Biochemist: Which surface of the target does this nanobody cover? The target is methylated-DNA--[protein]-cysteine S-methyltransferase, a DNA repair protein.

Its sequence is: MKAQLLTMSTPDGPFTIIARDGVVLASGWTAVPGELTGQIHPGLLPGEYETVPRLGAVSEAVAEFYAGNPAPAMQVPVLQKSGPFRGHAWDMLRTVAPGHPVTYTEYAELSGNVKAVRAAASACAFNAAALFVPCHRVIRSDGSLGGFRWGLAIKESLLARERQQALLPSAPG

The starting nanobody is: QVQLVETGGGLVQPGGSLRLSCTASGFDFSEYAMTWYRQAPGKQRELVAVINHNGRLTNYTDSVRGRFTISRDNTKNMVYLQMNSLKPEDTAVYYCNVGPSPSWGQGTQVTVSS

This is the structural model for those sequences.
Amino acid sequence: MKAQLLTMSTPDGPFTIIARDGVVLASGWTAVPGELTGQIHPGLLPGEYETVPRLGAVSEAVAEFYAGNPAPAMQVPVLQKSGPFRGHAWDMLRTVAPGHPVTYTEYAELSGNVKAVRAAASACAFNAAALFVPCHRVIRSDGSLGGFRWGLAIKESLLARERQQALLPSAPG
Amino acid sequence: QVQLVETGGGLVQPGGSLRLSCTASGFDFSEYAMTWYRQAPGKQRELVAVINHNGRLTNYTDSVRGRFTISRDNTKNMVYLQMNSLKPEDTAVYYCNVGPSPSWGQGTQVTVSS
Repeated sequence: MKAQLLTMSTPDGPFTIIARDGVVLASGWTAVPGELTGQIHPGLLPGEYETVPRLGAVSEAVAEFYAGNPAPAMQVPVLQKSGPFRGHAWDMLRTVAPGHPVTYTEYAELSGNVKAVRAAASACAFNAAALFVPCHRVIRSDGSLGGFRWGLAIKESLLARERQQALLPSAPG
Repeated sequence: QVQLVETGGGLVQPGGSLRLSCTASGFDFSEYAMTWYRQAPGKQRELVAVINHNGRLTNYTDSVRGRFTISRDNTKNMVYLQMNSLKPEDTAVYYCNVGPSPSWGQGTQVTVSS
């Protein structure tokens, strides 16, 4: 299986995407592809990679996010593999609106029930597709950030951008 | 064990409304979040809306936010999806689920066509 690899500059540093046929397998704020391939489930792991200068709608969605339009990123196809709870929890993350983060407890309640908090936190930690599966939108109940694989400075930056976008007037119909 | 029965689908013109219902049994309904999914022909099933166990928290996929409303009645073991401002791209079979249960109902067909 051959995948495409792109590293692009962002205000939060280099961002690398691994995708196959327009479907994101992994992404994160790193210039080192090895930091992403380790997050991909063995059953999805590409056998070959091709470095490309663009990824069509996928790289455009990242550029749109940083231009103040977070919606296209949620339309990008993503493929991750794990157990049924974690897969369901990842799907749930894509319903969390920018500017309206949820707590780990709220995320657990949406993903199943309140008893799932540790499993929900684990889903955030093992998310291979940062930005496209917006685990940065889950925070602690006291308002502190919790964890983020790519560093809390980047998590804070993403949340601040999304908060600023939520304050702007709605686009005209 | 887990049984889910969806009703309320139909044929509707663009801009119209439908209300879907789901009757759930075989589990402690009031302890779990409920979801609506939909599946268009040739596509994977996608999550549409979610509601937590007591109804205080809801979330939606971006394509339906502002148009669809999920609700539940724990006294009747029912979950609902109010669908307003329907568009042709909303055409699909709609399923409720108690995620991540492997049990699915037959779903209810929604067709939005002029």

Structural biologist: It covers a mostly helical patch, chiefly target residues Pro84 to Thr95 and Glu106 to Leu110, with the loops that follow. Numbering is sequential along each chain and follows no antibody scheme. Every structure and outcome here comes from computation, and none reflects a measurement.

Biochemist: What does N59S do in CDR2?

Structural biologist: The binder's Asn59 rests against target Thr95 and hydrogen-bonds to it. With serine, predicted binding is stronger, so this mutant becomes the template, the design that further swaps are made on and compared with. Ser59 keeps a hydrogen bond to Thr95 and also bonds to its backbone. Asparagine may simply fit this spot less comfortably.

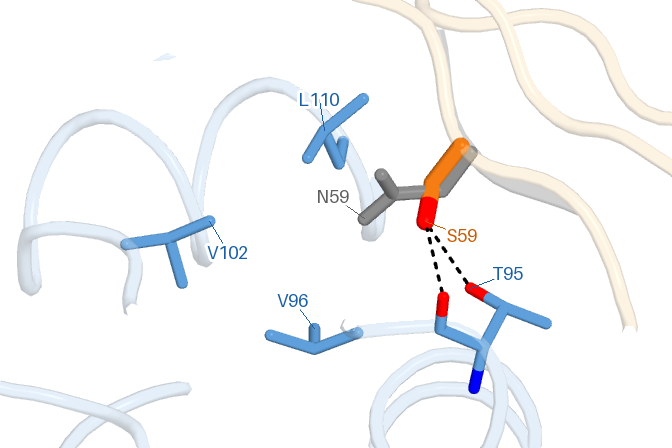
N59S near target Thr95 and Val96, with the old side chain in gray, the new one in orange and target residues in blue. Throughout, dashed lines are the polar contacts of just the one model drawn; some don't hold up in repeat predictions, and the text doesn't count them.

Biochemist: And N52I, in the same loop?

Structural biologist: Asn52 lies against target Glu109 and forms a hydrogen bond with it. The mutant is a poorer predicted binder. Ile52 touches Glu109 and Leu110, but its side chain cannot donate a hydrogen bond, which probably costs more than the added contact returns. Binder Ala33 also loses target Leu110, and binder Leu47 loses target Asp91.

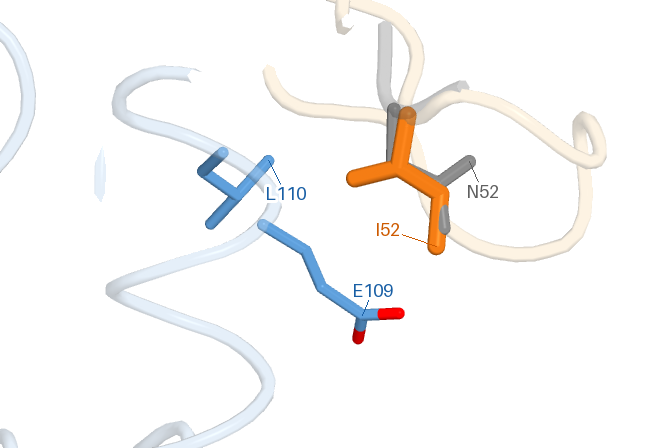
N52I beside target Glu109 and Leu110.

Biochemist: How does V50I fare?

Structural biologist: Val50, in CDR2, sits against the hydrophobic target residues Met92 and Leu110. The swap is predicted to destabilize the complex severely. The nanobody can no longer be placed reliably, so there are no new contacts to describe. My inference is that the space is too tight for an extra carbon.

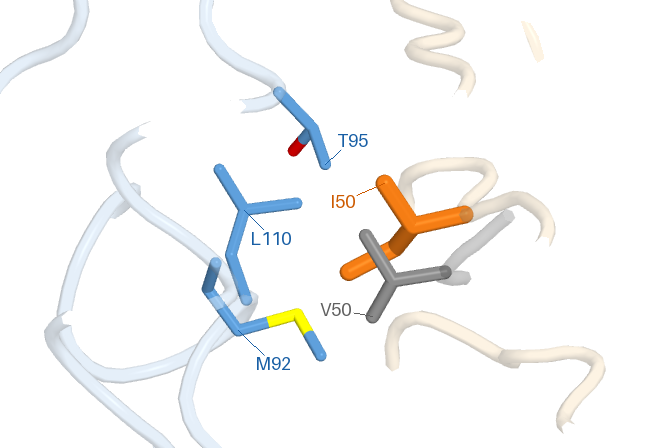
V50I with target Met92, Thr95 and Leu110.

Biochemist: What about Y32N in CDR1?

Structural biologist: Tyr32 leans on Asn113 in a target loop. This swap is expected to help, and it joins N59S in the template. Asn32 hydrogen-bonds to Asn113, suggesting that a small amide suits this polar partner better than an aromatic ring does.

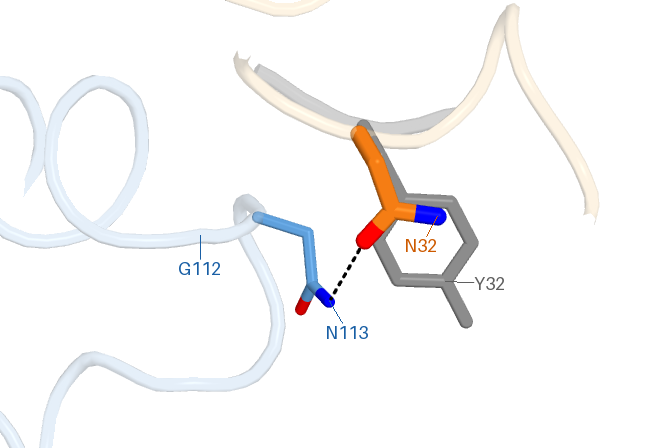
Y32N next to target Gly112 and Asn113.

Biochemist: What happens with N32T+N52L+G99E?

Structural biologist: Asn32 and Asn52 hydrogen-bond to target Asn113 and Glu109 respectively, while Gly99 in CDR3 only grazes target His88 and Ser111. Predicted binding is far weaker, and the template stays. The nanobody shifts: Thr32 skims Glu109, Leu52 meets Glu106, Glu109 and Leu110, and Glu99 lies against Gly112. Binder His53 gains hydrogen bonding to Glu109, but binder Ala33 loses its hold on Leu110 and its backbone bond to Gly112. That loss may matter, though no single swap can be blamed.

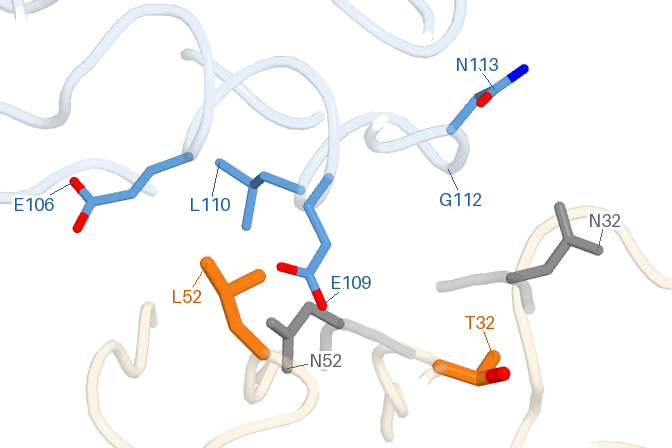
N52L and N32T with target Glu106, Glu109, Leu110 and Asn113.

Biochemist: And T58K?

Structural biologist: Thr58 in CDR2 has only a glancing contact with target Leu110. The swap is predicted to be neutral and is not kept. Lys58 is just as marginal, so its charge apparently finds no useful partner.

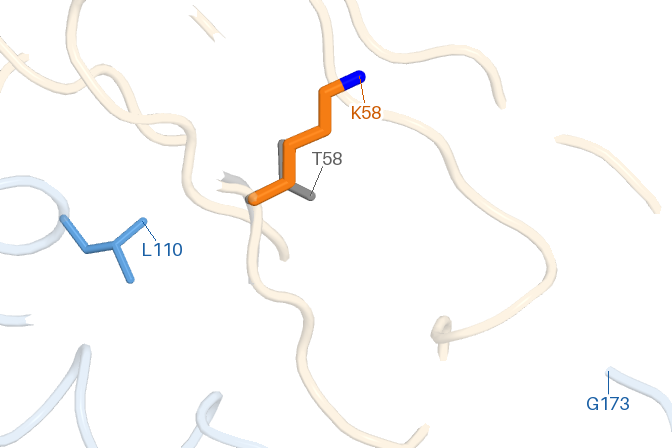
T58K with target Leu110 and Gly173.

Biochemist: What comes of N32R+V50I+P100D?

Structural biologist: Asn32 bonds to target Asn113, Val50 contacts Met92 and Leu110, and Pro100 in CDR3 rests on the target's Pro84, Phe85 and His88. This mutant is a much poorer predicted binder, with no dependable placement on the target. V50I did the same alone and could be explanation enough, so the other swaps cannot be judged.

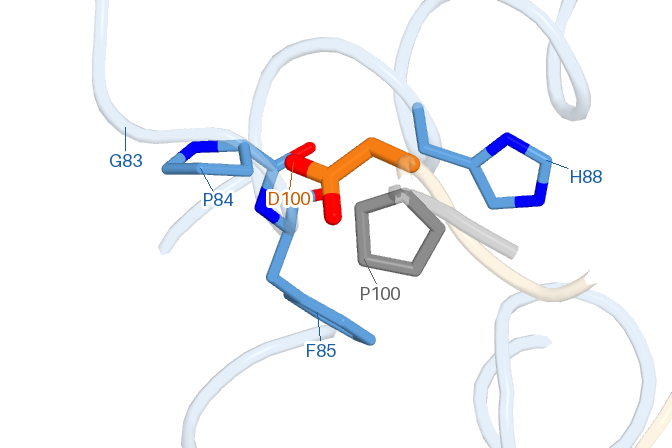
P100D, laid onto the template's pose, near target Pro84, Phe85 and His88.

Biochemist: And N32F+V50W+P100I, at those same positions?

Structural biologist: The starting contacts are again with target Asn113, the Met92 and Leu110 pair, and the patch around Phe85. The combination is expected to hurt badly, and no trustworthy bound arrangement emerges. Tryptophan would plausibly overcrowd a site that seems too small for isoleucine, although its effect is not isolated here.

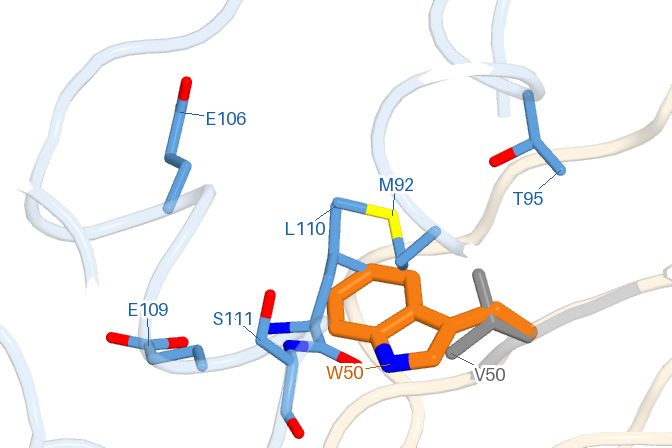
V50W, laid onto the template's pose, among target Met92, Thr95, Glu106 and Leu110.

Biochemist: What does G99L do by itself?

Structural biologist: Gly99 has no side chain and hardly reaches target His88 and Ser111. Leucine is predicted to be strongly deleterious. It does settle against His88, but binder Pro100 loses target Pro84 and Phe85, and binder Ser59 sits less snugly on Thr95. Accommodating leucine may push the nanobody off its other contacts.

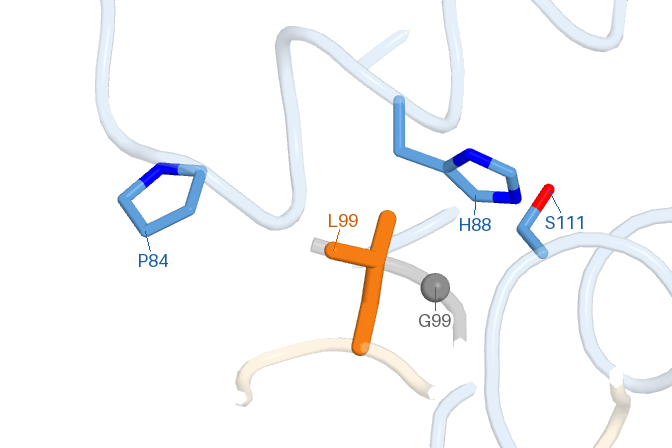
G99L with target Pro84, His88 and Ser111.

Biochemist: And G99D?

Structural biologist: From the same faint glycine contacts with target His88 and Ser111, predicted binding is essentially unchanged, so glycine stays. Asp99 lies against His88, while the binder's framework Tyr37 loses its close packing with that histidine. The gain and the loss may cancel.

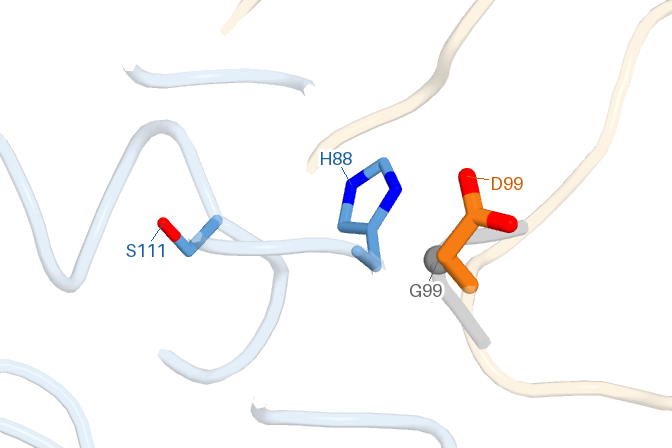
G99D beside target His88 and Ser111.

Biochemist: How about E31N in CDR1?

Structural biologist: Glu31 just brushes target Gly112 and Asn113. The swap is expected neither to help nor to hurt, and is left out. Asn31 brushes the same residues, so the charge at this edge position seems unimportant.

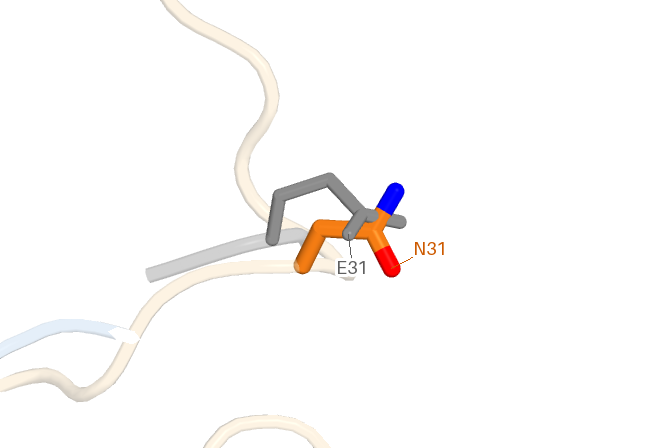
E31N, with no target residue close enough to be drawn.

Biochemist: What about T35S+G99V+S101D?

Structural biologist: Thr35 in CDR1 lightly touches target His88, Gly99 grazes His88 and Ser111, and Ser101 in CDR3 has no consistent target contact. Together the swaps are predicted to stabilize the complex, and all three enter the template. Val99 nestles against target Phe85 and His88, whereas Ser35 and Asp101 make no lasting contact. Binder Tyr37 gains a hydrogen bond to target Asp91, although binder Ser59, Arg65 and Pro100 lose packing with Thr95, Ala97 and Pro84 respectively. A compact hydrophobic side chain against those rings is a plausible reason, but the credit belongs to the set.

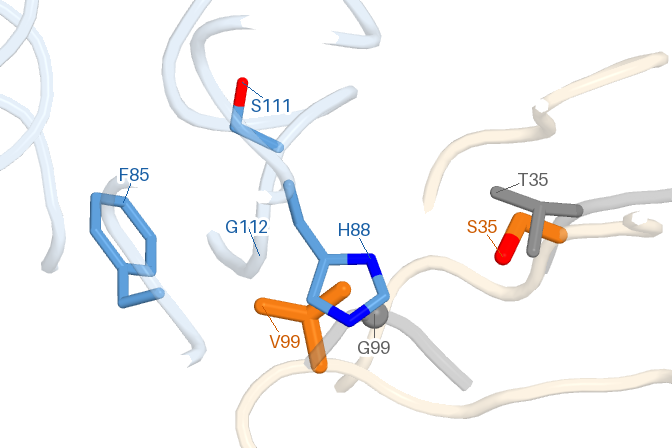
G99V and T35S with target Phe85, His88, Ser111 and Gly112.

Biochemist: What does I51V do?

Structural biologist: Ile51 in CDR2 scarcely reaches target Leu110. The mutant is about as good a predicted binder as the template, which is retained. Val51 stays equally remote, so the missing carbon probably contributed little to the interface.

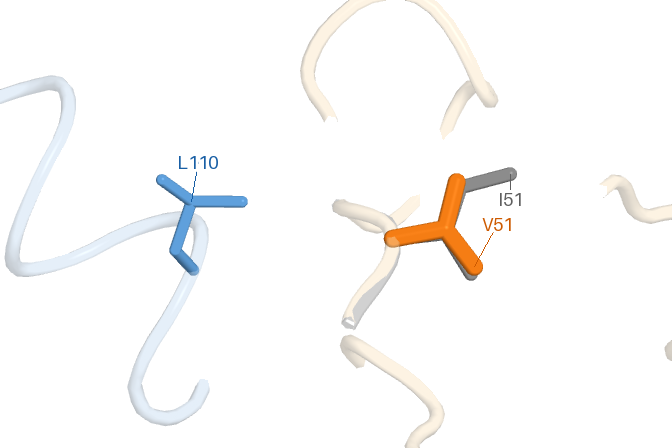
I51V near target Leu110.

Biochemist: And T58V?

Structural biologist: Thr58 still only skims target Leu110. Predicted binding holds level, and threonine stays. Valine makes the same slight contact without a hydroxyl. Taken with the lysine mutant, this suggests a tolerant position.

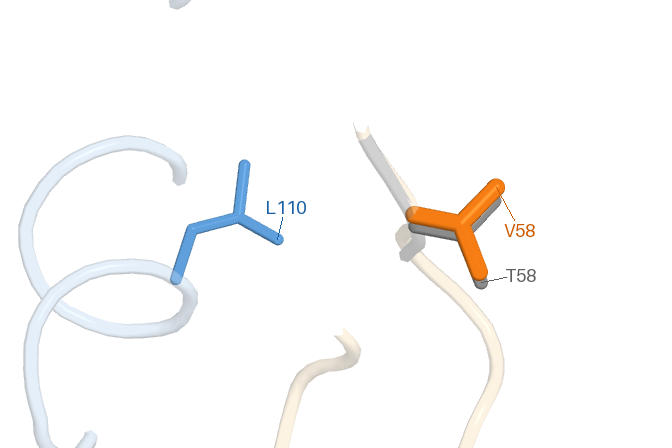
T58V near target Leu110.

Biochemist: How does S59K fare?

Structural biologist: Ser59 hydrogen-bonds to the side chain and backbone of target Thr95. Lysine is predicted to be neutral and is not adopted. It gives up those bonds and lies against target Met92 and Leu110, while binder His53 gains contact with Glu109. Its long hydrocarbon stem may compensate, so bonding to Thr95 is evidently not the only option here.

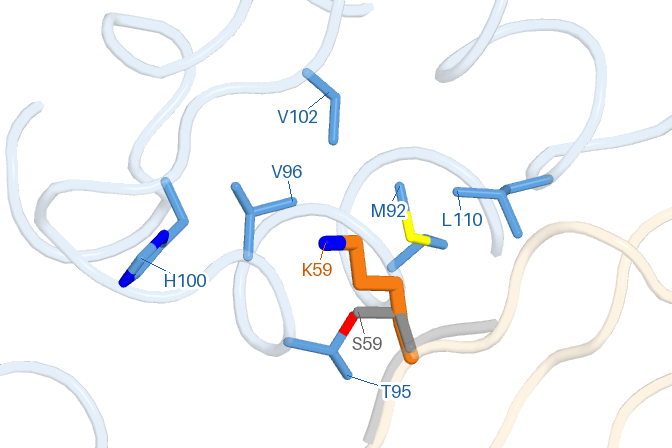
S59K among target Met92, Thr95, Val102 and Leu110.

Biochemist: What about L57V?

Structural biologist: Leu57 in CDR2 spans Glu106, Glu109 and Leu110 along a target helix. Predicted binding becomes much weaker. Val57 retains only Leu110, probably because it is too short to cover the glutamates, whose carbon stems offer packing surface despite their charged tips.

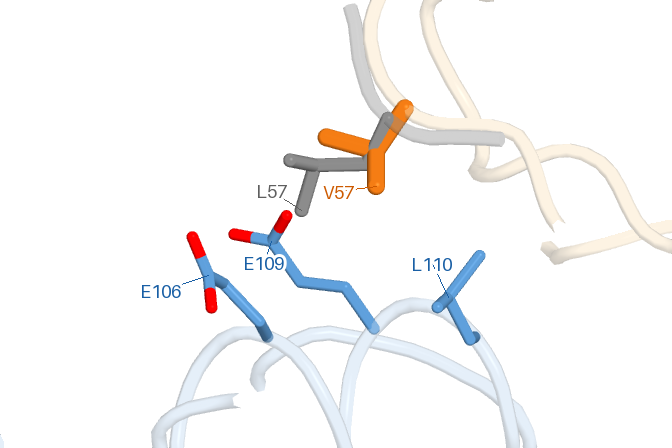
L57V with target Glu106, Glu109 and Leu110.

Biochemist: And V99F?

Structural biologist: Val99 sits against target Phe85 and His88. Phenylalanine is expected to hurt. It keeps both and reaches Pro84, and binder Arg65 regains target Ala97. However, binder Tyr37 loses its hydrogen bond and packing with His88, and binder Ala33 loses Leu110. As with leucine, the larger group seems to make contacts at the expense of others.

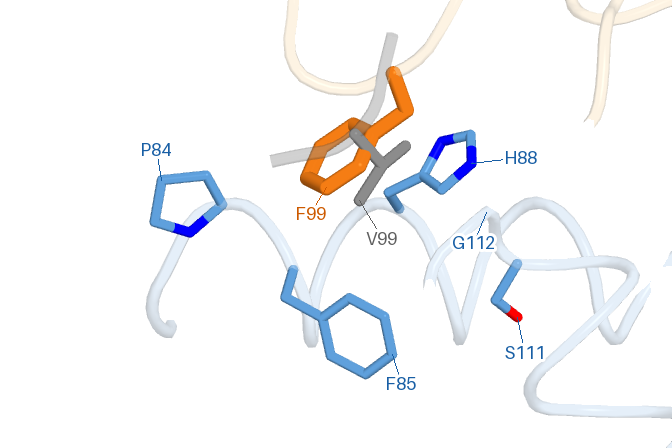
V99F with target Pro84, Phe85 and His88.

Biochemist: What happens with N52S+T58K+V99G?

Structural biologist: Asn52 bonds to target Glu109, Thr58 grazes Leu110, and Val99 contacts Phe85 and His88. The combination is predicted to be deleterious. Ser52 only brushes Glu109 and Leu110, Lys58 stays peripheral, and Gly99 hardly reaches His88 and Ser111, though binder Pro100 recovers target Pro84. Since T58K alone was neutral on an earlier template, the lost hydrogen bond and valine contacts are the likelier causes, but they cannot be separated.

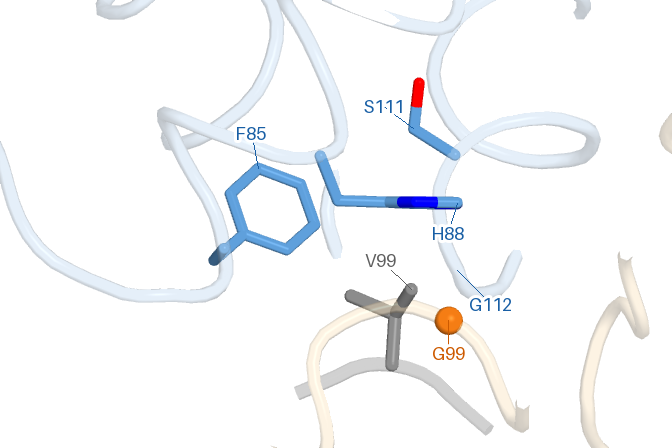
V99G with target Phe85, His88, Ser111 and Gly112.

Biochemist: Which design comes out best overall?

Structural biologist: The template carrying Y32N+T35S+N59S+G99V+S101D. It is a far better predicted binder than the starting nanobody, and its interface is modelled with confidence.

Its sequence is: QVQLVETGGGLVQPGGSLRLSCTASGFDFSENAMSWYRQAPGKQRELVAVINHNGRLTSYTDSVRGRFTISRDNTKNMVYLQMNSLKPEDTAVYYCNVVPDPSWGQGTQVTVSS

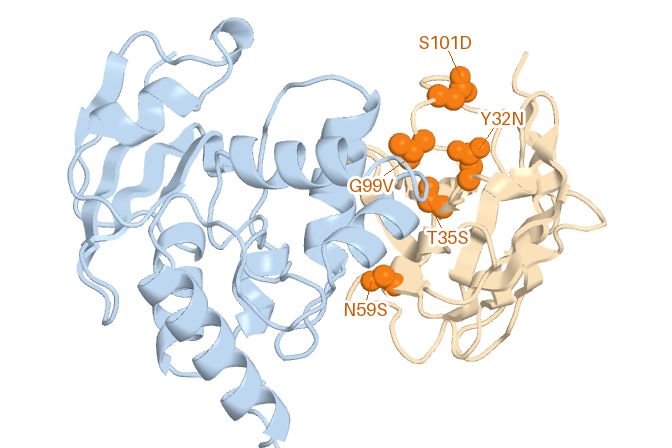
The whole final complex, with the target in pale blue, the binder in pale orange and side chains that differ from the start as orange spheres.

Biochemist: So what does this target want from a binder?

Structural biologist: The predictions favor closely sized hydrophobic side chains against its helices: binder Val50 on target Met92 and Leu110, Leu57 across Glu106, Glu109 and Leu110, and probably Val99 on Phe85 and His88. Around these they favor small polar residues, with binder Asn52 bonding to Glu109, Asn32 facing Asn113, and Ser59 bonding to Thr95, where lysine does about as well through different contacts.

The modelled interface also rests on positions that are never swapped. Binder Ala33 pairs backbone to backbone with target Gly112. In the framework, Tyr37 bonds to target His88 and Asp91, Leu47 covers Asp91, Met92 and Thr95, and Arg65 bonds to the Thr95 backbone.

Binder positions 31, 51 and 58 appear indifferent to the swaps tried. The predictions argue against enlarging Val50, shortening Leu57, giving up the hydrogen bond at position 52, or putting leucine or phenylalanine at 99, where new contacts come at the cost of established ones.